# Side-chain swaps in a minibinder against MopA

The target was the molybdenum-pterin-binding protein MopA from Alphaproteobacteria.

Target sequence, possibly a single domain: MTKMRLTIRLDANGNPLLGHGKIRLLEQIGETGSISAAARAMGMSYRRAWLLVEAMNTAFTHPLVSARPGGGGGAGLSPEGEAVLRLYREIEDAARAAAAGPLETLAGMCSSPP

Starting binder sequence: SNAILTPEQFRAIIEQFMDLMAAVEAKYLGGPNPSEEQMEKFYEDLSRQIRKHIKHRALRDKFLTFVRMFK

Co-folded model of the target and the binder:
């Protein structure tokens, strides 16, 4: 049986807002405690990680990623970053549940692997 | 300075920072798992390049804050 994965991109006012890459980066920053460790975990360049964090922190009223207190380095998710991650996962779950029938039908229409 | 920037001036400063980061990354971080020493040299040199080349005070401080978050 063909395995199906649903990926969701959210645009706001016609501009990219959130997607799989940004959400994975938020998860990795929360788990690792730094942007460089998150980027390494994802095989992502530091330049790209910076661009994604900057885009997210600019797109929302409050930054999603903030410096760790104490001045020693590192980063974490702000309360807003945690909320965005939670809400995005809720949207994914709802969409996946609603799309289950059509996804099963599409999977049945796929070619069998050789 | 901390002058108000035109959109063109702002974009140019962002591109300058991106170029500095790419150059310093290439200098110290060529492999998939850089050592702690390589990472420290990266942070030190990037911070030095930002202070040297980015003259707009607010953006310079913003970029230095991002360097700390990378650590």
């Amino acid at each position: 049986m063909t395995k199906m994965r649903l990926t969701i991109r959210l645009d706001a006012n016609g501009n990219p807002l959130l997607g799989h890459g940004k959400i994975r980066l938020l998860e990795q920053i929360g788990e690792t405690g730094s942007i460089s460790a998150a980027a390494r975990a994802m095989g992502m360049s530091y330049r790209r990680a910076w661009l994604l964090v900057e885009a997210m922190n600019t797109a929302f009223t409050h930054p999603l990623v903030s410096a760790r207190p104490g001045g020693g380095g590192g980063a974490g998710l702000s309360p807003e970053g945690e909320a965005v991650l939670r809400l995005y996962r809720e949207i994914e779950d709802a969409a996946r549940a609603a799309a289950a029938g059509p996804l099963e039908t599409l999977a049945g229409m796929c070619s069998s692997p050789p | 300075s901390n002058a108000i920037l035109t959109p063109e001036q702002f974009r140019a400063i962002i591109e300058q920072f991106m170029d500095l980061m790419a150059a310093v990354e290439a200098k110290y971080l060529g492999g998939p798992n850089p050592s702690e020493e390589q990472m420290e040299k990266f942070y030190e040199d990037l911070s030095r390049q930002i202070r040297k080349h980015i003259k707009h005070r607010a953006l310079r401080d913003k970029f230095l804050t991002f360097v700390r978050m990378f650590k």

Nothing here rests on measurement: every structure and every outcome was predicted by computation.

## 1. p.Lys71Arg

The swap p.Lys71Arg in the binder was expected to leave affinity for the target intact. Lys71, the binder's last residue, had rested against target Gly73, whereas arginine only grazed target Ser34, Gly73 and Gly74. It kept the positive charge but found no firm partner in these loops. The starting binder remained the template, meaning the best design so far, on which each new candidate was built.

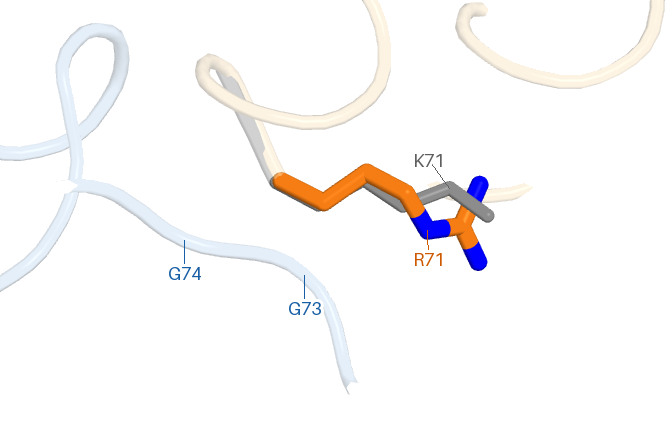
The swap p.Lys71Arg beside target Gly73 and Gly74, with the old side chain in gray, the new one in orange and target residues in blue. Dashes in these pictures mark polar contacts in a single prediction; the discussion ignores those that don't recur across predictions.

## 2. p.Phe17Asn

The candidate with p.Phe17Asn was predicted to bind about as avidly as the template. In binder helix 1, asparagine lay against target Trp50, as phenylalanine had. Binder Val67 gained contact with that tryptophan while binder Ile14 lost it, which suggested that the surrounding residues could adjust to the missing ring. The swap was not kept.

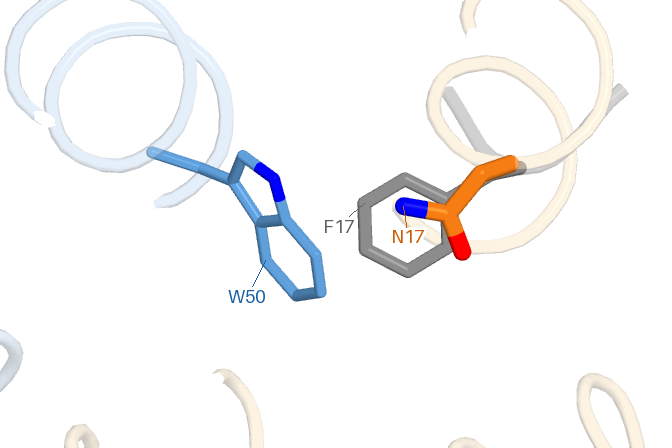
The swap p.Phe17Asn beside target Trp50.

## 3. p.Met69Gln

With p.Met69Gln, predicted binding got worse. Met69, in binder helix 3, had formed a backbone-to-backbone hydrogen bond with target Ile35 and nestled among target Ile35, Ser66, Ala67 and Ala75. Glutamine only skimmed this patch, and the hydrogen bond was gone. Although the two side chains are similar in length, a polar amide probably suited this largely nonpolar surface less well than a thioether. The template kept Met69.

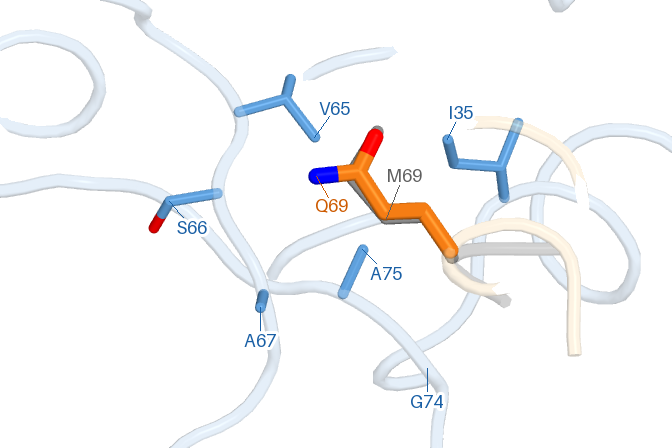
The swap p.Met69Gln among target Ile35, Val65, Ser66, Ala67, Gly74 and Ala75.

## 4. p.Glu25Phe

The swap p.Glu25Phe was expected to lower affinity for the target. Glu25, in binder helix 1, had leaned on target Tyr46. The phenylalanine candidate could not be placed on the target with confidence, so no new contacts were available to explain the loss. The template was unchanged.

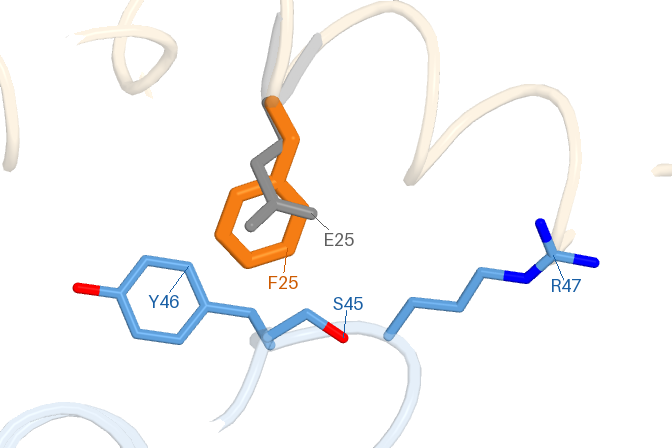
The p.Glu25Phe candidate laid onto the template's pose, with target Ser45, Tyr46 and Arg47.

## 5. p.Ala22Asp

The binder with p.Ala22Asp was predicted to bind far more avidly than the template. Ala22, in binder helix 1, had made no consistent contact with the target. Aspartate formed a salt bridge with target Arg47, and binder Asp19, about one helical turn away, gained a bridge to the same residue. An arginine's guanidinium group can engage more than one carboxylate, and this added charge pairing plausibly accounted for the large gain. The candidate became the template.

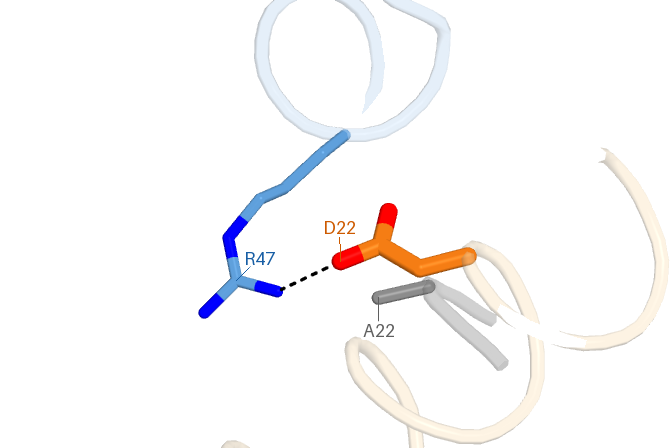
The swap p.Ala22Asp beside target Arg47.

## 6. p.Phe42Trp

When it came to p.Phe42Trp, modelled binding got worse. Both rings at this position in binder helix 2 touched target Tyr46, but the surroundings changed. Binder Tyr43 lost its hydrogen bond to target Ser36, binder Phe66 traded target Ile35 for Val53, and binder Phe70 gained contact with target Trp50. The bulkier indole may have pushed its neighbors out of a better arrangement. Phe42 stayed.

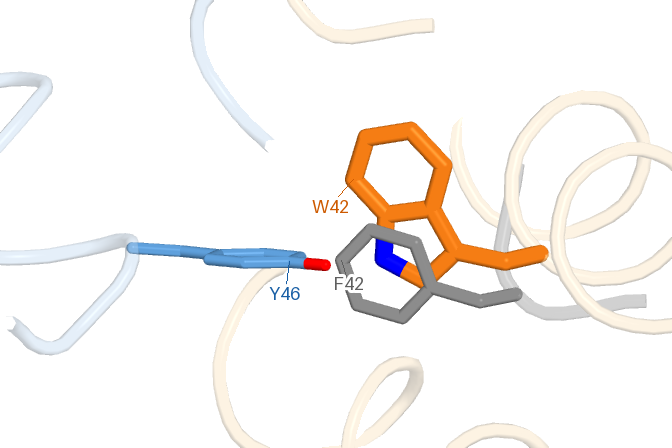
The swap p.Phe42Trp beside target Tyr46.

## 7. p.Met18Leu

The swap p.Met18Leu was expected to raise affinity for the target. In binder helix 1, leucine met the same target residues as methionine had, Arg47, Trp50 and Leu51, while binder Met21 lost contact with target Arg47. These contacts did not explain the gain. One possibility was that leucine, with fewer rotatable bonds, covered the same surface while giving up less freedom of motion. This candidate became the template, carrying Leu18 and Asp22.

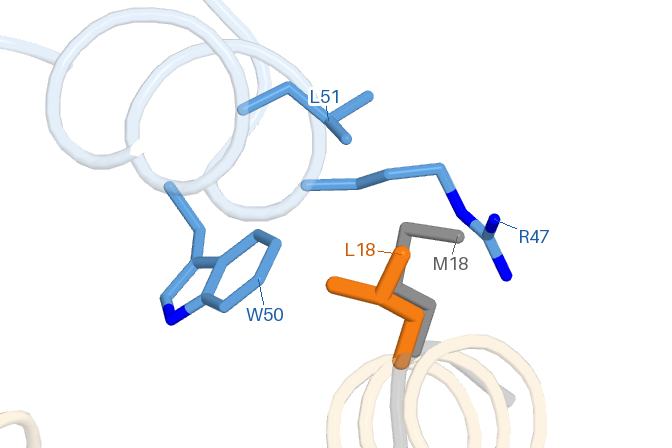
The swap p.Met18Leu with target Arg47, Trp50 and Leu51.

## 8. p.Met21Ile

The candidate with p.Met21Ile was predicted to hold the target about as well as the template did. Isoleucine preserved the contact between this helix 1 position and target Tyr46, and binder Phe66 picked up target Val53. A branched hydrophobic side chain apparently served as well as a flexible one. The template retained Met21.

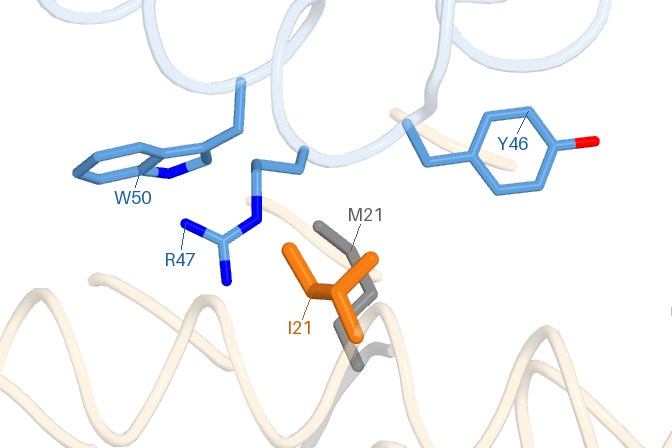
The swap p.Met21Ile with target Tyr46, Arg47 and Trp50.

## 9. p.Glu25Leu

With p.Glu25Leu, computed binding weakened. Leucine still lay against target Tyr46, but binder Leu29 lost its contact with that ring, and binder Met21 regained target Arg47. Two hydrophobic replacements for Glu25 had now fared worse, suggesting that the position favored a polar or acidic group despite its aromatic neighbor. The swap was dropped.

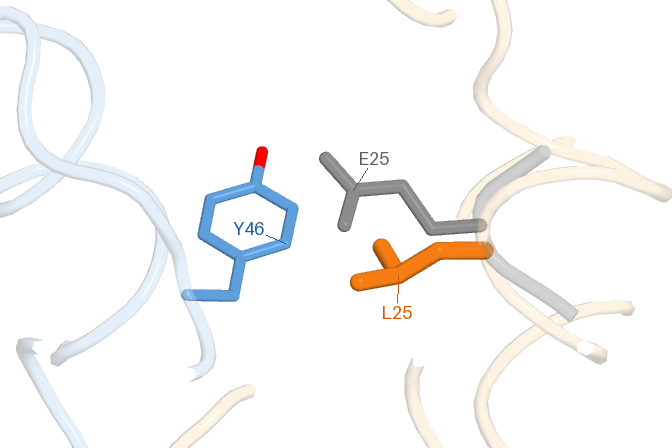
The swap p.Glu25Leu beside target Tyr46.

## 10. p.Arg68Thr

The swap p.Arg68Thr in the binder was expected to leave affinity about where it was. This helix 3 residue formed a backbone-to-backbone hydrogen bond with target Gly74 both before and after the change. Such a bond uses no side-chain atoms, which probably explained why the long, charged arginine was dispensable. The template stayed as it was.

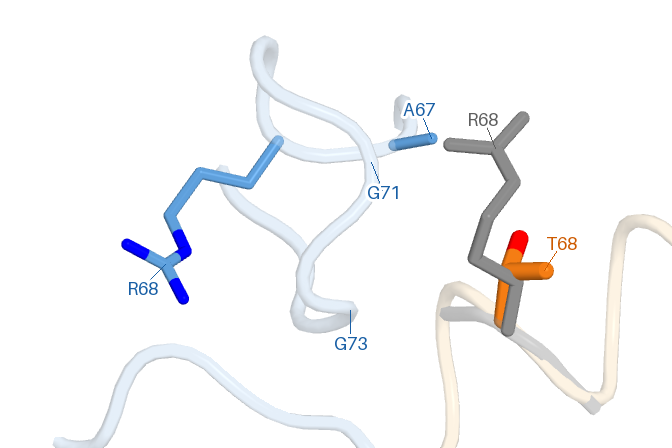
The binder swap p.Arg68Thr near the target's Ala67, Arg68, Gly71 and Gly73.

## 11. p.Phe66Trp

The binder with p.Phe66Trp was predicted to bind about as avidly as the template. Phe66, in binder helix 3, had touched target Ile35 and Trp50, and tryptophan extended this to Ala49 and Val53. Binder Phe70 and Lys71 also gained backbone hydrogen bonds to target Ser34. However, binder Phe63 lost contact with target Trp50, and binder Met69 lost its backbone bond with target Ile35. Gains and losses seemed to cancel, and Phe66 was retained.

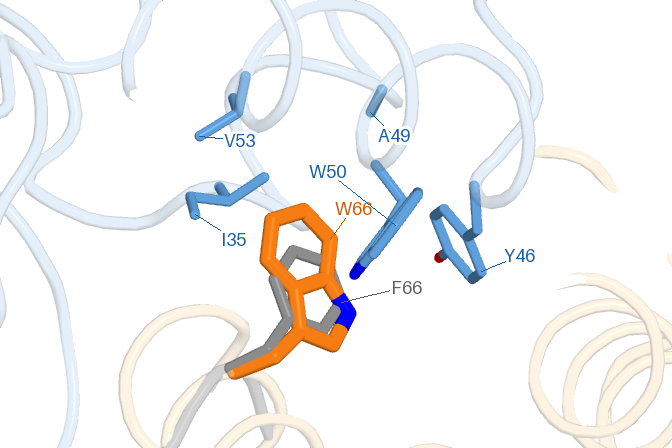
The swap p.Phe66Trp among target Ile35, Tyr46, Ala49, Trp50 and Val53.

## 12. p.Phe70Met

When it came to p.Phe70Met, predicted binding got better. At the end of binder helix 3, Phe70 had sat against target Ile35, Ser36 and Tyr46, with backbone hydrogen bonds to Ser36. Methionine preserved all of this and added a backbone hydrogen bond to target Ser34, although binder Leu29 slipped away from target Tyr46. The flexible side chain may have let the helix end settle more comfortably while still filling the hydrophobic space. Met70 joined Leu18 and Asp22 in the new template.

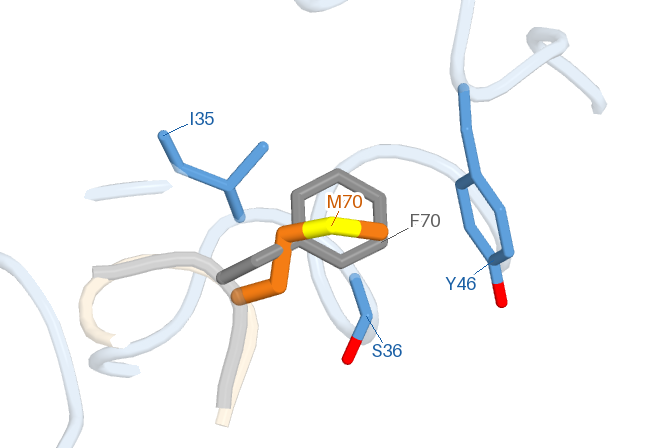
The swap p.Phe70Met with target Ile35, Ser36 and Tyr46.

## 13. p.Glu25Asp

The swap p.Glu25Asp was expected to leave affinity for the target intact. Aspartate maintained the contact with target Tyr46, and binder Leu29 returned to that ring. Shortening the acid was tolerated where leucine and phenylalanine had not been, so charge or polarity seemed to matter more here than reach. The template kept Glu25.

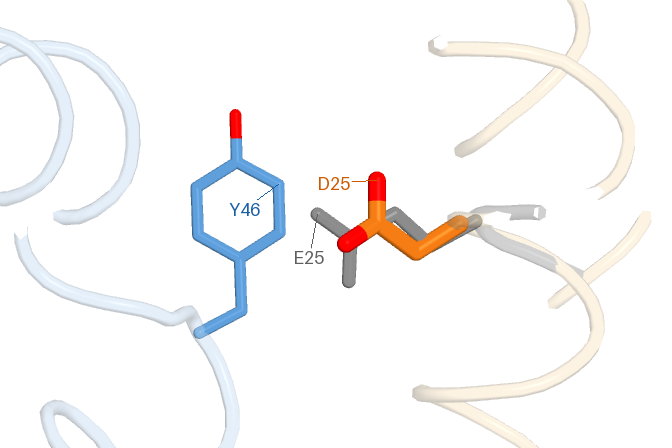
The swap p.Glu25Asp beside target Tyr46.

## 14. p.Met21Ile

The candidate with p.Met21Ile, this time in the presence of binder Met70, was predicted to bind about as well as the template. Isoleucine again took methionine's place against target Tyr46. Tolerance of this swap thus held in two backgrounds, but it was not carried forward.

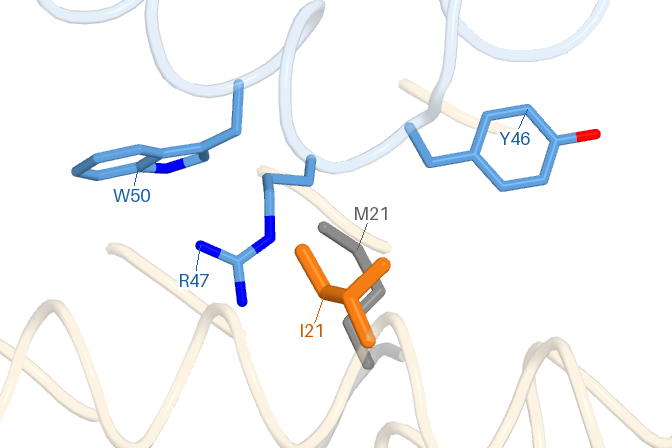
The swap p.Met21Ile near target Tyr46, Arg47 and Trp50.

## 15. p.Leu29Phe

With p.Leu29Phe, modelled binding stayed about where it was. Leu29, in the loop after binder helix 1, had only brushed target Tyr46, whereas phenylalanine made fuller contact. Several binder residues already met that tyrosine, so a further ring offered from a loop may have had little to add. Leu29 stayed.

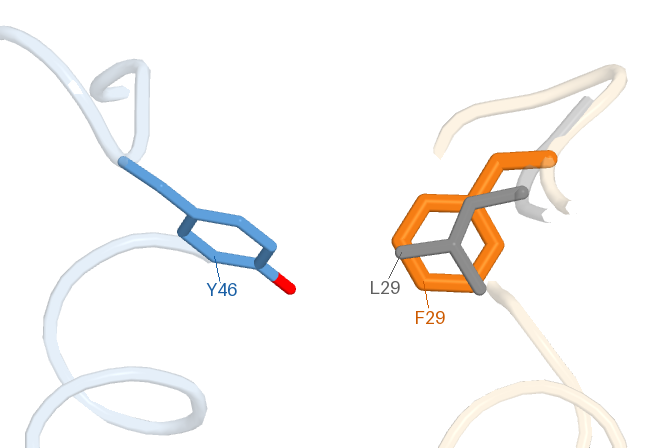
The swap p.Leu29Phe beside target Tyr46.

## 16. p.Ile14Glu

The swap p.Ile14Glu was expected to make little difference to affinity. Ile14, in binder helix 1, had rested on target Trp50. Glutamate kept that contact and added a hydrogen bond to the tryptophan, which binder Lys62 now also touched. The cost of drawing a carboxylate partly out of water may have offset the new bond. The swap was not adopted.

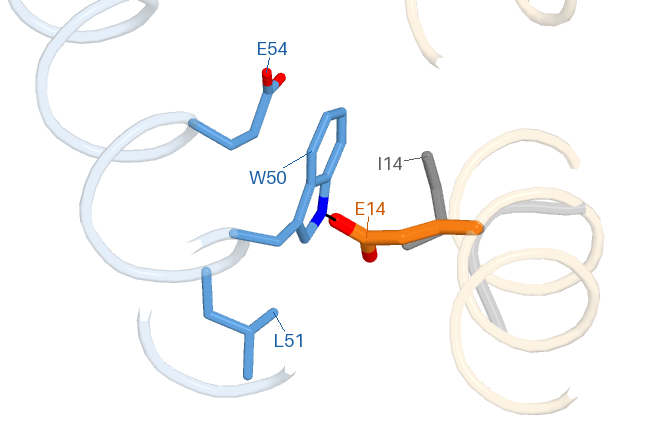
The swap p.Ile14Glu with target Trp50, Leu51 and Glu54.

## 17. p.Met21Asp

The binder with p.Met21Asp was predicted to bind far less avidly than the template. Met21 had lain against target Tyr46, and no reliable arrangement of the complex emerged with aspartate, leaving its contacts unknown. Since isoleucine had been tolerated, a reasonable inference was that this position needed nonpolar bulk, which a short, charged side chain could not supply. The template kept Met21.

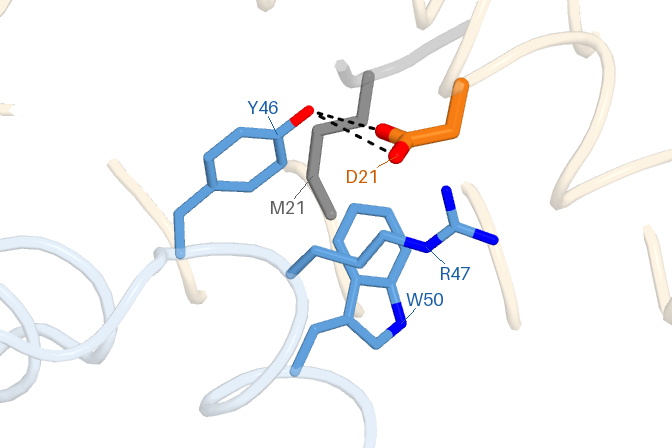
The swap p.Met21Asp with target Tyr46, Arg47 and Trp50.

## 18. p.Phe63Tyr

When it came to p.Phe63Tyr, computed binding was essentially unchanged. Either ring at this position in binder helix 3 met target Trp50, although with tyrosine binder Met70 lost contact with target Ile35. The added hydroxyl gained no hydrogen bond to the target, and Phe63 was retained.

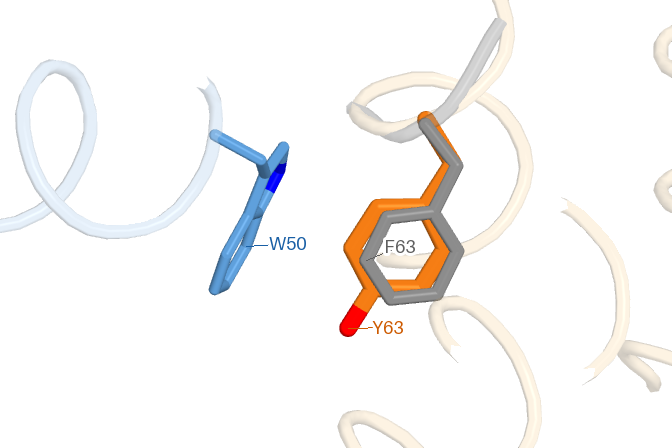
The swap p.Phe63Tyr beside target Trp50.

## 19. p.Asp19Asn

The swap p.Asp19Asn was expected to leave affinity for the target intact. Asp19, in binder helix 1, had formed a salt bridge with target Arg47, which the neutral asparagine scarcely reached. That bridge appeared dispensable, perhaps because binder Asp22 was still available to pair with the arginine. The template kept Asp19.

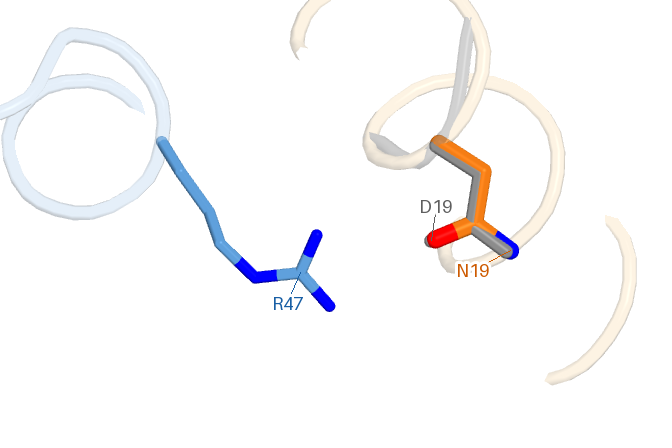
The swap p.Asp19Asn beside target Arg47.

## The final template

The best design overall carried p.Met18Leu/p.Ala22Asp/p.Phe70Met. It was predicted to bind far better than the starting binder, and its interface was modelled with confidence.

Final binder sequence: SNAILTPEQFRAIIEQFLDLMDAVEAKYLGGPNPSEEQMEKFYEDLSRQIRKHIKHRALRDKFLTFVRMMK

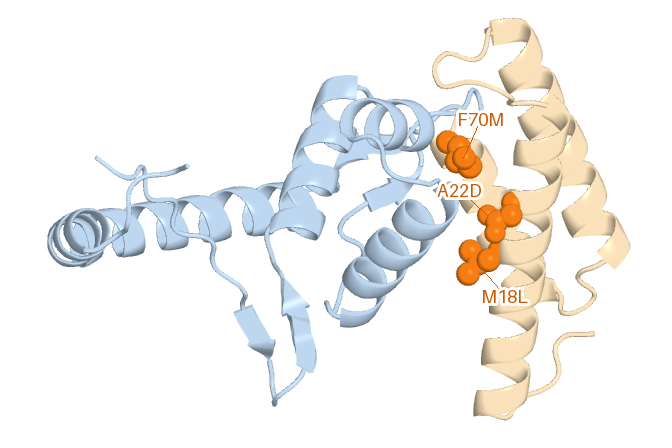
The whole final complex, with the target in pale blue, the binder in pale orange and the side chains from p.Met18Leu/p.Ala22Asp/p.Phe70Met as orange spheres.

## What MopA wanted from a binder

The predictions favored acidic side chains around target Arg47. Binder Asp22 brought the largest predicted gain, and Glu15 and Asp19 also bridged to the arginine in the final model, although Asp19 could lose its charge without evident cost.

They also favored hydrophobic cover for target Tyr46 and Trp50. On the binder, this meant leucine over methionine at position 18, methionine or isoleucine at 21, and phenylalanine over tryptophan at 42. Either aromatic residue tried served at 63 and at 66, while 14 and 17 each accepted a polar replacement. Position 25 did best with an acid, even though it touched target Tyr46.

At the end of binder helix 3, the predictions favored methionine at both 69 and 70, where side-chain packing accompanied backbone hydrogen bonds to target Ser34, Ile35 and Ser36. Binder position 68 reached target Gly74 through its backbone and accepted arginine or threonine. Binder Tyr43 bonded to target Ser36 and binder Lys62 paired with target Glu54, but neither was varied.

The binder swaps to avoid, according to the predictions, were aspartate at 21 above all, along with glutamine at 69, leucine or phenylalanine at 25, and tryptophan at 42. Extra contact alone, as with larger side chains at 29 and 66, was not enough to improve predicted binding.